# Design review: a minibinder against a Paenibacillus DUF1642 protein

The starting design is a 64-residue minibinder that lays two helices and their connecting loop against a helical surface of its target, a DUF1642 domain-containing protein from Paenibacillus.

Target sequence: MSNVDKGLAPKRPTIPAEVADAIEKARFSHWDNERIAYYVLNPDHTATGLAPLRSIPFDTLLSALINGYEREMTEEERTHAAIKREWINRDSRRHRNTYCDGFADGIEFVLGEVSMLIEGVNA

Starting design: SEAEREYRERVEGFAGLIVFLRRLAEKGLISESVFDRLKRLIEEVAASGIKERIIEEFERLKSQ

Predicted complex (target, then binder):
Amino acid sequence: MSNVDKGLAPKRPTIPAEVADAIEKARFSHWDNERIAYYVLNPDHTATGLAPLRSIPFDTLLSALINGYEREMTEEERTHAAIKREWINRDSRRHRNTYCDGFADGIEFVLGEVSMLIEGVNA
Amino acid sequence: SEAEREYRERVEGFAGLIVFLRRLAEKGLISESVFDRLKRLIEEVAASGIKERIIEEFERLKSQ
Repeated sequence: MSNVDKGLAPKRPTIPAEVADAIEKARFSHWDNERIAYYVLNPDHTATGLAPLRSIPFDTLLSALINGYEREMTEEERTHAAIKREWINRDSRRHRNTYCDGFADGIEFVLGEVSMLIEGVNA
Repeated sequence: SEAEREYRERVEGFAGLIVFLRRLAEKGLISESVFDRLKRLIEEVAASGIKERIIEEFERLKSQ
């Protein structure tokens, strides 16, 4: 009992967007987890749009089905999130910190030069 | 002077941004060519601002 009382919840895997789409498609078609697993384990089966379910490790797929999952961000989404996170950190301090003010100004300059719009920063 | 110190701190902020962008490129979130272009643009802005600060400081010193 005590050795397992850490309160550690199972981590929700991050899976590729196309795998997440395939899970949602299967569930929209009323497939339960058992049917999804059966499809993945039987490569001779075909189903329109469900092939991505086979593109990740089976244990990862099972965890996603049981525990839920996070959808992997696209490269663009990851870039926007990283820039936004840094800008927020610098912007929150820029009134009292000239280094942060310069950093935040620089981010805004860069976004303008590459015509990148990030909600909550320059959009 | 206080103005000179403040300006140097802002330039350091630009340098910190270049380091941040380097890390994004290392993670594959921006390409090396995008990083190189952004670094050059930031350095041009910083250099231009440094020139203006130097000119302003010379003008102030001449009035002493």

On the binder's first helix, Glu6, Glu9, Arg10 and Glu12 meet target Thr98 and Tyr99, and Arg10 forms salt bridges with target Asp101 and Asp105. Further along, Phe14 lies over target Gly106, Leu17 against Phe103, Gly106 and Ile107, and Phe20 against Ile83, Glu86 and Phe103. In the loop, Leu29 leans on target Arg78 and makes a backbone hydrogen bond to Thr79. The second helix brings Leu38, Leu41, Ile42 and Val45 to the patch formed by target Phe109, Val110 and Glu113.

All structures here are computed rather than measured, so every effect on binding is a prediction. Each mutant is made from, and compared with, the baseline, meaning the best design up to that point. Substitutions are always in the binder, and residues numbered above 64 always belong to the target.

Mutant 1. Against the target, E9L+L29V+R37V is predicted to perform worse than the starting design, which remains the baseline. Glu9 rests on target Thr98, Leu29 on Arg78, and Arg37 only grazes Glu113 and Val114. The mutant cannot be placed reliably, so its contacts are unknown. Exchanging charged side chains for hydrophobic ones at the rim may be unfavorable, as may shortening the loop side chain.

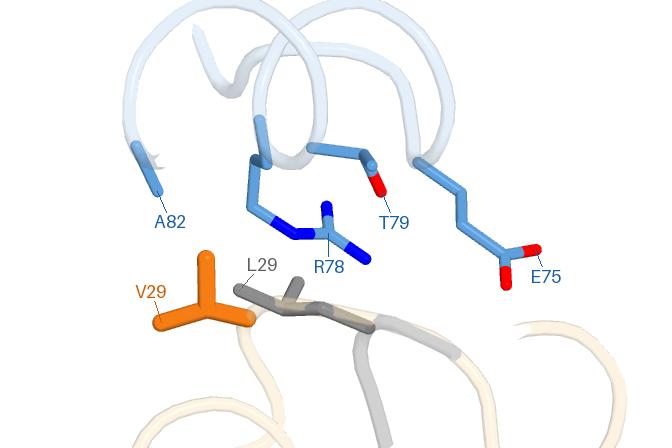
L29V beside target Glu75, Arg78, Thr79 and Ala82, with the old side chain in gray, the new one in orange and target residues in blue. The close-ups each come from a single predicted structure, whose polar contacts are dashed; the discussion ignores those that don't recur across predictions.

Mutant 2. The F14Q+G16I+F20K change is expected to hurt binding severely. It removes the rings covering target Gly106 and the Ile83 and Phe103 patch, and adds bulk where Gly16 passes close to Tyr99 and Phe103. No dependable pose emerges. Polar side chains probably make poor covers for these nonpolar surfaces, though crowding at position 16 could contribute.

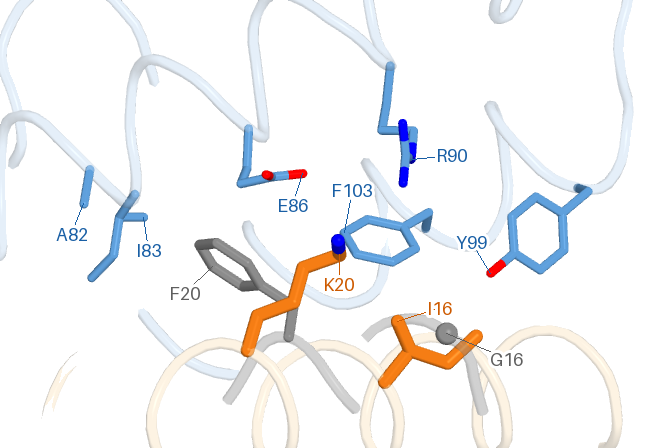
F20K and G16I, with target residues including Ile83, Glu86, Tyr99 and Phe103.

Mutant 3. Following L17K+F20L+I42V, the modeled complex is far less stable, and its geometry is uncertain. In the baseline, Leu17 sits against target Phe103, Gly106 and Ile107, where a lysine would likely bury its charge. The other substitutions shrink the side chains facing Ile83 and Val110, so the loss may be shared.

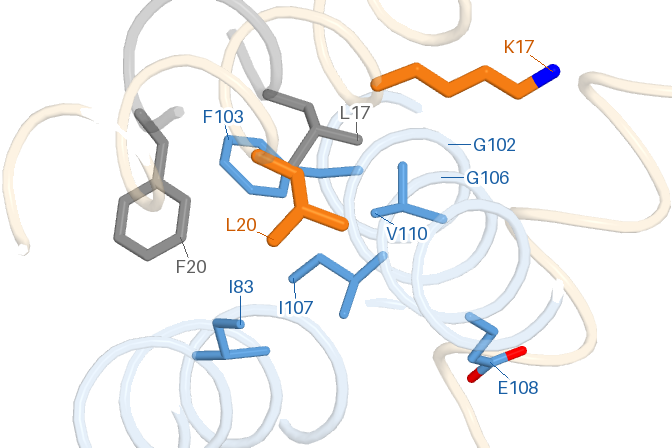
L17K and F20L laid onto the baseline pose, near target Ile83, Phe103, Gly106 and Ile107.

Mutant 4. In the predictions, Y7F+V45K appears to boost binding greatly. Val45 on the second helix contacts target Phe109; Lys45 keeps that contact and also reaches Asp105 to form a salt bridge. Lysine plausibly suits this spot because its hydrocarbon stem can lie on the ring while its charged tip approaches an acidic surface. Position 7 has no lasting contact with either side chain, but an effect through the binder's fold cannot be excluded. Both substitutions are carried into the new baseline.

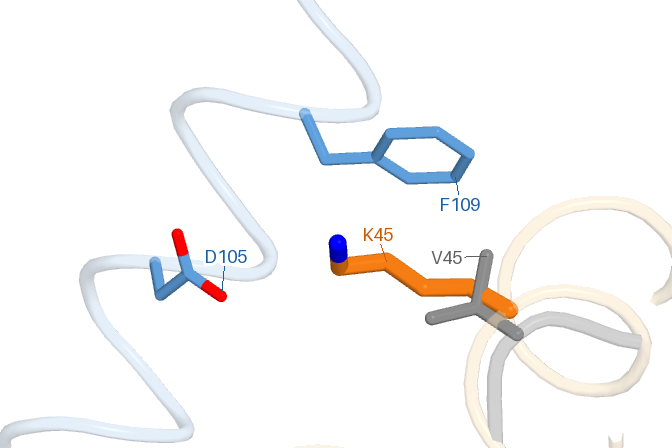
V45K with target Asp105 and Phe109.

Mutant 5. The L17I+L24K+L41M mutant is predicted to perform far worse than the baseline. Isoleucine moves the branch point of the side chain facing target Phe103 and Gly106, lysine puts a charge where Leu24 brushes Ala82 and Ile83, and methionine replaces the leucine on Phe109 and Glu113. Without a trustworthy pose, the contacts cannot say which matters most.

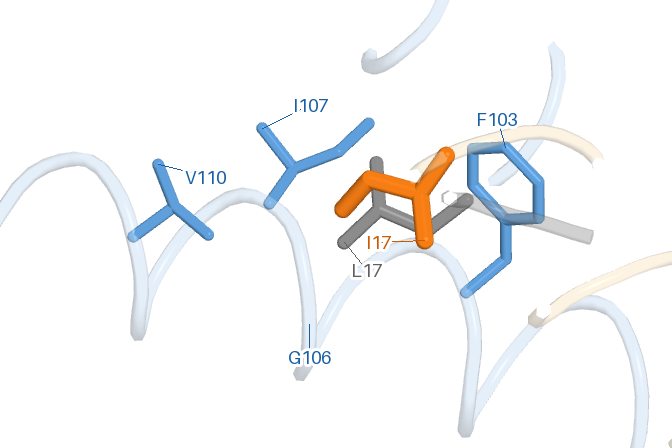
L17I with target Phe103, Gly106, Ile107 and Val110.

Mutant 6. The E6M+L17F+L29Y change sharply hurts predicted binding. Phe17 keeps the leucine's partners and adds target Val110, Tyr29 lies on Arg78 but gives up the backbone hydrogen bond to Thr79, and position 6 stays marginal. Elsewhere, binder Leu24 and Ile30 settle against Ala82 and Thr79, while Lys45 leaves Asp105 and meets Glu113. These shifts suggest that the larger rings disturb the way the binder sits, and that added contacts need not mean a better fit.

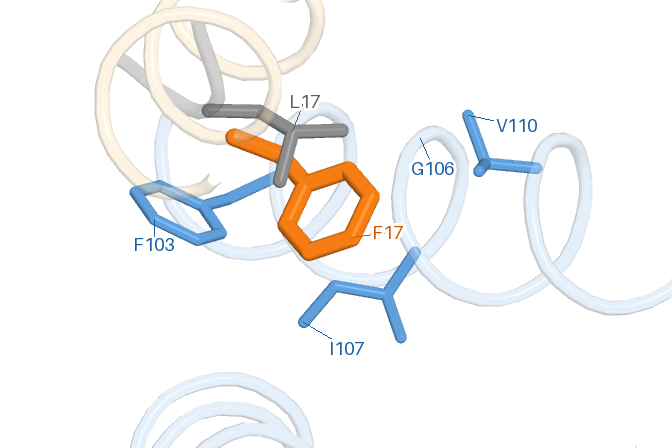
L17F with target Phe103, Gly106, Ile107 and Val110.

Mutant 7. Following E9L+R10N+F14V, the complex is computed to be much less stable, with no well-defined arrangement. Asparagine cannot reproduce the salt bridge from Arg10 to target Asp101, and valine offers much less surface than Phe14 for covering Gly102 and Gly106. Either loss could account for the result, and the leucine introduced beside Thr98 may add to it.

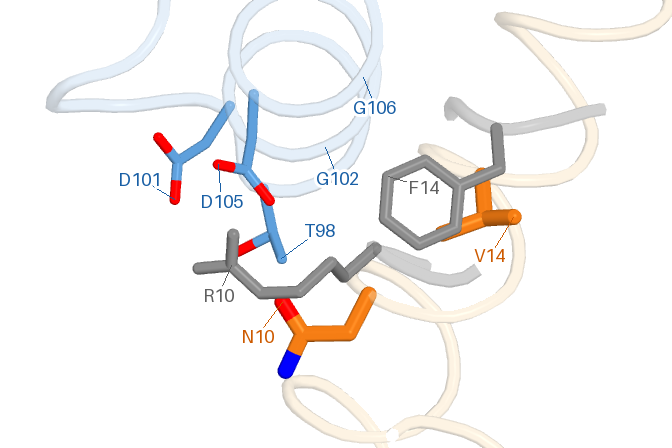
R10N and F14V laid onto the baseline pose, near target Asp101, Gly102, Asp105 and Gly106.

Mutant 8. As modeled, L17I+F20L+L41R appears to compromise binding. Ile17 trades target Gly106 for Val110, and Leu20 keeps Ile83 and Glu86 but no longer reaches Phe103. Arg41 stays on Phe109 and forms a salt bridge with Glu113. New backbone hydrogen bonds appear at binder Gly13 and Phe14, while the Leu29 bond to Thr79 and the Lys45 bridge to Asp105 disappear. The polar gains seemingly fail to offset these losses and the altered central packing.

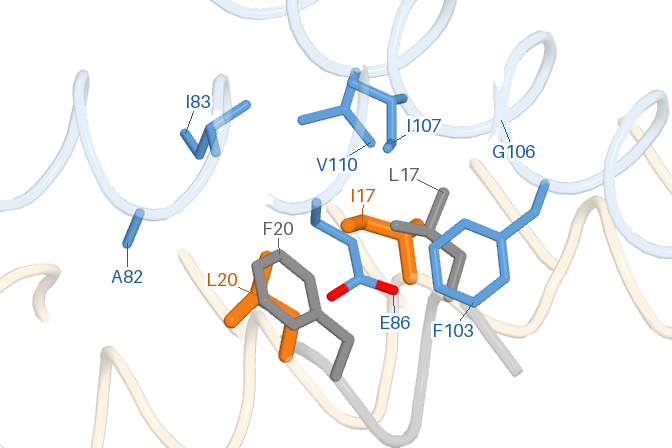
L17I and F20L, with target residues including Ile83, Phe103, Gly106 and Val110.

Mutant 9. Against the target, E6Q+A46I+G49M is predicted to perform better than the baseline. Glu6 hardly reaches target Thr98, whereas Gln6 hydrogen bonds to it and removes a negative charge from a helix facing acidic residues. Positions 46 and 49 make no sustained target contact before or after, so any contribution from them is presumably indirect. Binder Phe14 gains contact with Asp105, while Arg10 leaves Gly102 and Lys45 loses its salt bridge. No substitution can be credited alone, and all three join the baseline.

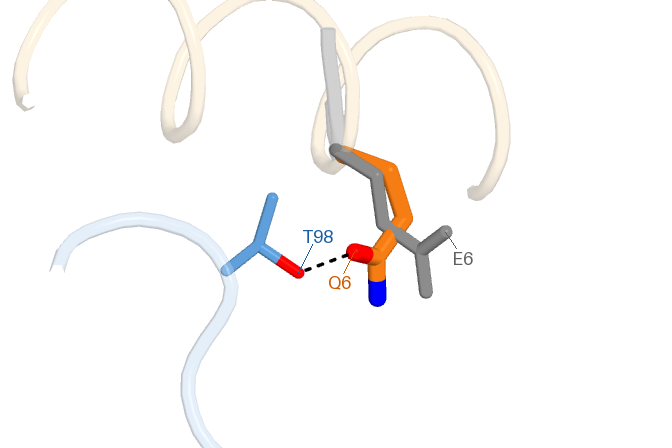
E6Q with target Thr98.

Mutant 10. The Q6D+L24M change is neutral for predicted binding and is not kept. The shorter Asp6 loses the hydrogen bond to target Thr98, while Met24 rests against Thr79 and Ile83, engaging a helix that leucine only skims. The loss and gain may cancel, or both may be small.

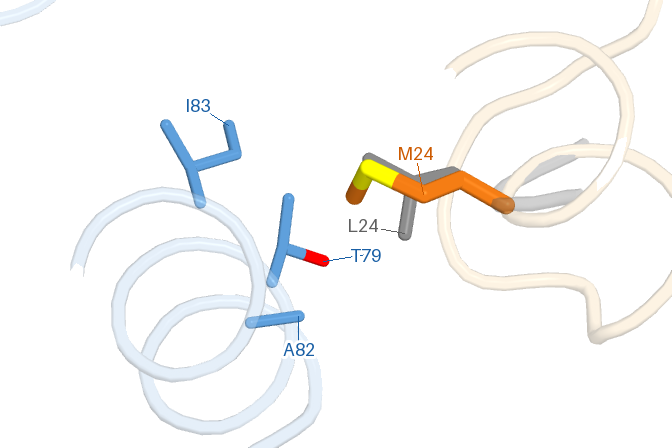
L24M with target Thr79, Ala82 and Ile83.

Mutant 11. Following R10K+F14Y, the modeled complex is about equally stable, and the baseline stands. Lys10 preserves the salt bridges to target Asp101 and Asp105 and also touches Gly102. Tyr14 covers Gly102, Asp105 and Gly106 as phenylalanine does. Read alongside mutant 7, this suggests that a positive charge and a flat ring are the useful features here.

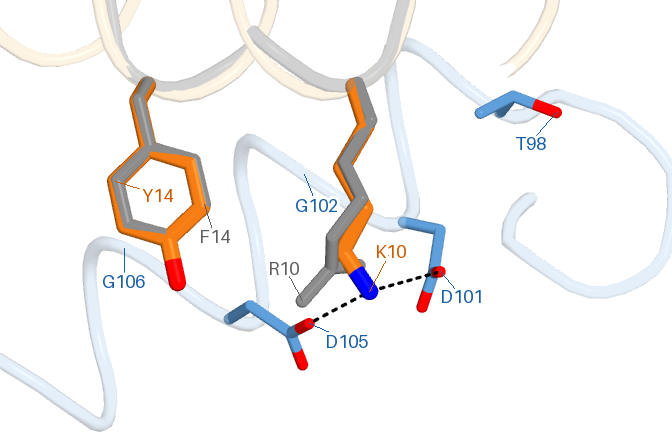
F14Y and R10K with target Thr98, Asp101, Gly102, Asp105 and Gly106.

Mutant 12. In the predictions, Q6N+G13L+F14Y appears to compromise binding heavily, and the binder finds no convincing placement. Tyr14 is tolerated in mutant 11, as is a shorter residue at position 6 in mutant 10, so suspicion falls on G13L. Gly13 lies close to target Tyr99, Gly102 and Phe103, where a leucine would probably wedge the helices apart.

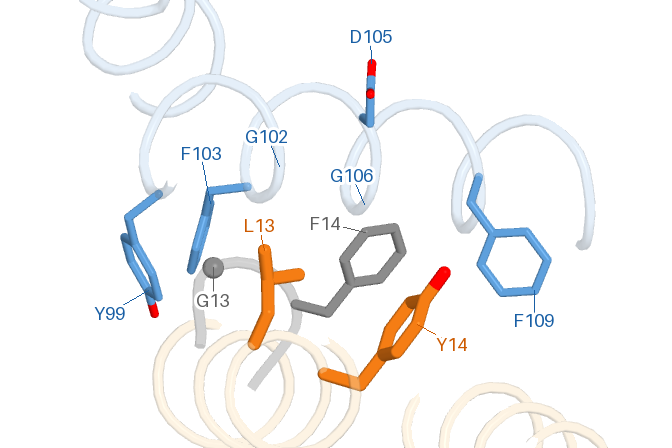
F14Y and G13L, with target residues including Tyr99, Gly102, Phe103 and Gly106.

Mutant 13. The E9Q+I30Q mutant is expected to perform on par with the baseline, which is retained. Gln9 rests on target Thr98 just as glutamate does, implying that this contact needs no charge. In the loop, Gln30 gives up only the faint contact that isoleucine makes with Thr79.

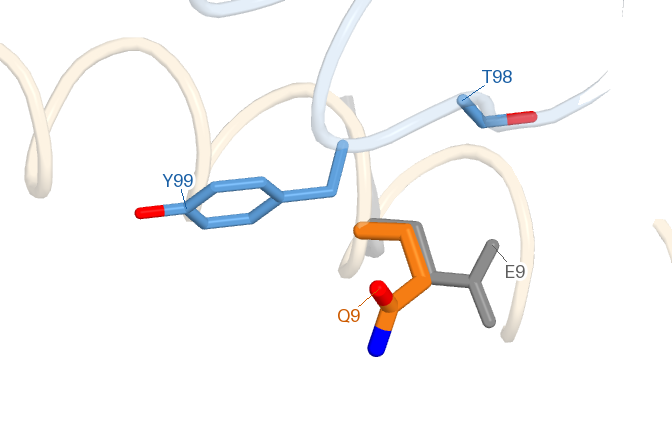
E9Q with target Thr98 and Tyr99.

Mutant 14. The L29F+L38F change is computed to be neutral for binding and is not carried forward. Phe29 keeps the backbone hydrogen bond to target Thr79 and adds contact with Ala82, while Phe38 extends from Val110 to Val114. This edge of the site seems to have room for larger side chains without rewarding them.

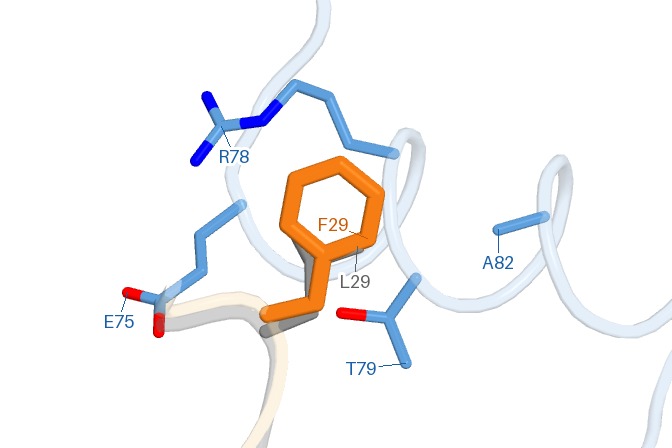
L29F with target Glu75, Arg78, Thr79 and Ala82.

Mutant 15. Following F20W+R53F, predicted stability of the complex is about the same, so the baseline is unchanged. Trp20 retains target Ile83, Glu86 and Phe103 and spreads onto Ala82. Neither residue at position 53 engages the target consistently. The patch facing position 20 apparently accepts a larger aromatic group, which still reaches Phe103 where the leucine of mutant 8 falls short.

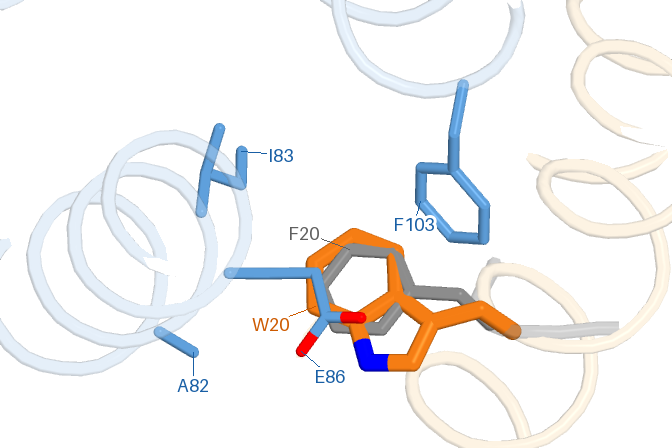
F20W with target Ala82, Ile83, Glu86 and Phe103.

Mutant 16. As modeled, E9S+G16L appears to weaken binding. Where Glu9 simply rests on target Thr98, Ser9 hydrogen bonds to it and to the backbone of Tyr99, and Leu16 presses on Phe103, which glycine only approaches. Binder Glu12, Phe14 and Arg37 also gain contacts, but Gln6 loses its bond to Thr98 and Phe14 slips off Gly102. The contacts alone do not explain the decline; one possibility is that bulk at position 16 displaces the first helix.

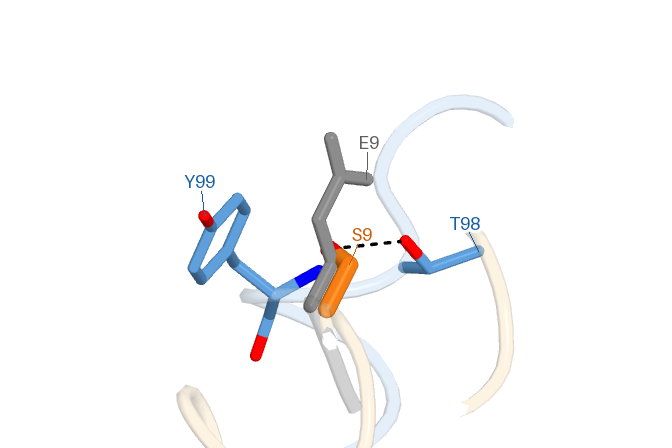
E9S with target Thr98 and Tyr99.

Mutant 17. Against the target, E9H+L29S is predicted to perform about as well as the baseline and does not replace it. His9 maintains the contact with target Thr98. Ser29 keeps the backbone hydrogen bond to Thr79, nestles against that residue and adds a hydrogen bond to Glu75. A contact made through the backbone may explain why side chains as different as serine, leucine and phenylalanine all serve.

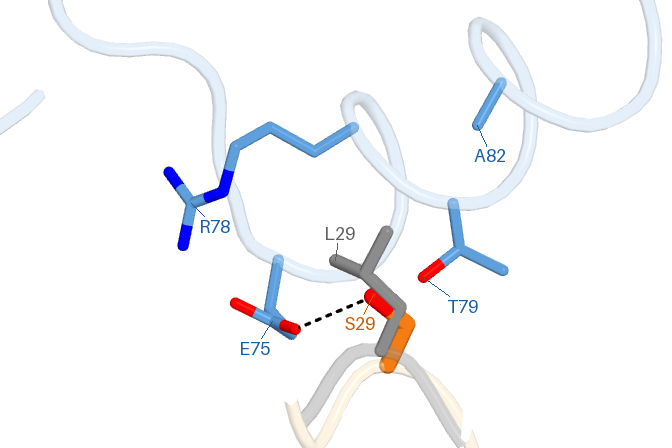
L29S with target Glu75, Arg78, Thr79 and Ala82.

Mutant 18. The F20Y+L24N+L41M change is expected to hurt binding. Tyr20 hydrogen bonds to the backbone of target Ala82 but loses Ile83, and Asn24 also drops leucine's light contact with Ile83. Met41 shifts from Glu113 to Val114, and binder Ile30 moves against Thr79. Poorer nonpolar cover for Ile83 is a plausible cause, although the methionine's part cannot be separated.

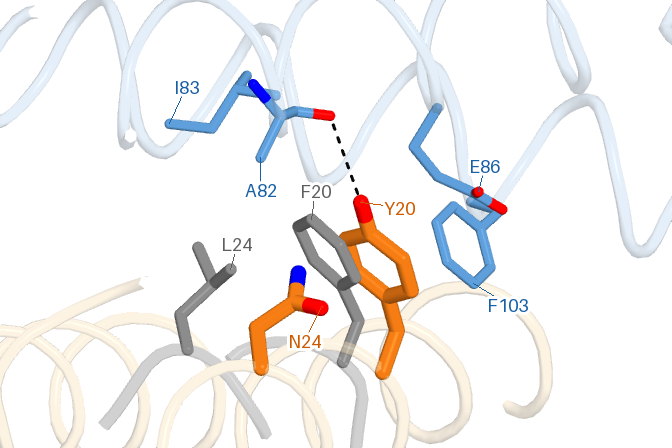
F20Y and L24N with target Ala82, Ile83, Glu86 and Phe103.

Mutant 19. Following E9L+L17K+L41D, the modeled complex is far less stable, and no reliable pose is found. As in mutant 3, lysine would face the nonpolar surface of target Phe103, Gly106 and Ile107. Asp41 would set a negative charge beside Glu113, inviting repulsion where leucine makes contact. E9L, beside Thr98, again comes with other substitutions, leaving its own effect unknown.

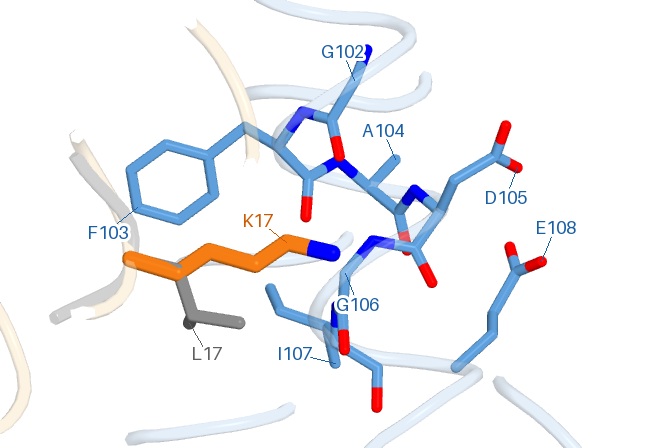
L17K laid onto the baseline pose, near target Phe103, Gly106 and Ile107.

The best design overall is mutant 9, which carries E6Q+Y7F+V45K+A46I+G49M relative to the start. It is predicted to bind far better than the starting design, and its interface is modeled with confidence.

Final design: SEAERQFRERVEGFAGLIVFLRRLAEKGLISESVFDRLKRLIEEKIASMIKERIIEEFERLKSQ

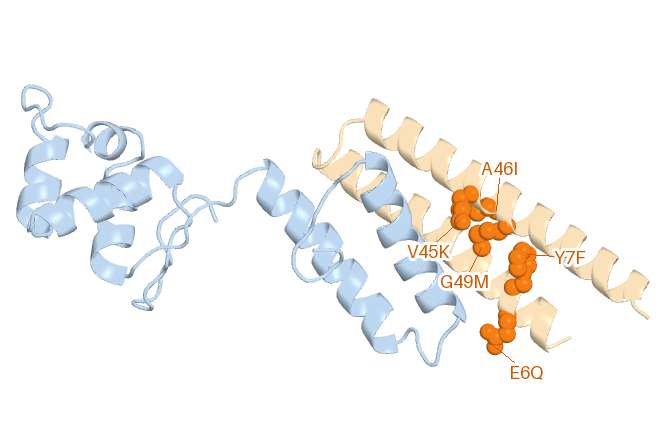
The whole final complex, with the target in pale blue, the binder in pale orange and side chains that differ from the start as orange spheres.

The predictions favor a binder whose first helix fits closely over target Gly102, Phe103, Gly106 and Ile107. Because every mutant combines substitutions, the preferences at single positions are inferences. The core appears to want an aromatic ring at binder position 14, either phenylalanine or tyrosine, a leucine at 17, and phenylalanine or tryptophan at 20 to span target Ile83 and Phe103. Glycines at 13 and 16 seem to permit the close approach, and position 24 does best as leucine or methionine. On the second helix, the favored design has hydrophobic residues at 38 and 42 against target Val110, and leucine at 41.

Around that core, the predictions favor arginine or lysine at binder position 10 for target Asp101 and Asp105, and lysine at 45 against Phe109, although its salt bridge does not persist in the final model. Glutamine at 6 supplies a hydrogen bond to target Thr98 that may be dispensable. Binder Phe7, Ile46 and Met49 accompany the predicted gains without steady target contact and are reasonable to keep. Positions 9 and 29 accept several side chains, with the loop's backbone hydrogen bond to Thr79 present in each tolerated replacement at 29. The models argue against charge or a changed shape at 17, bulk at 13 or 16, loss of the rings at 14 and 20 or the positive charge at 10, polar groups facing target Ile83, and an acidic side chain beside target Glu113.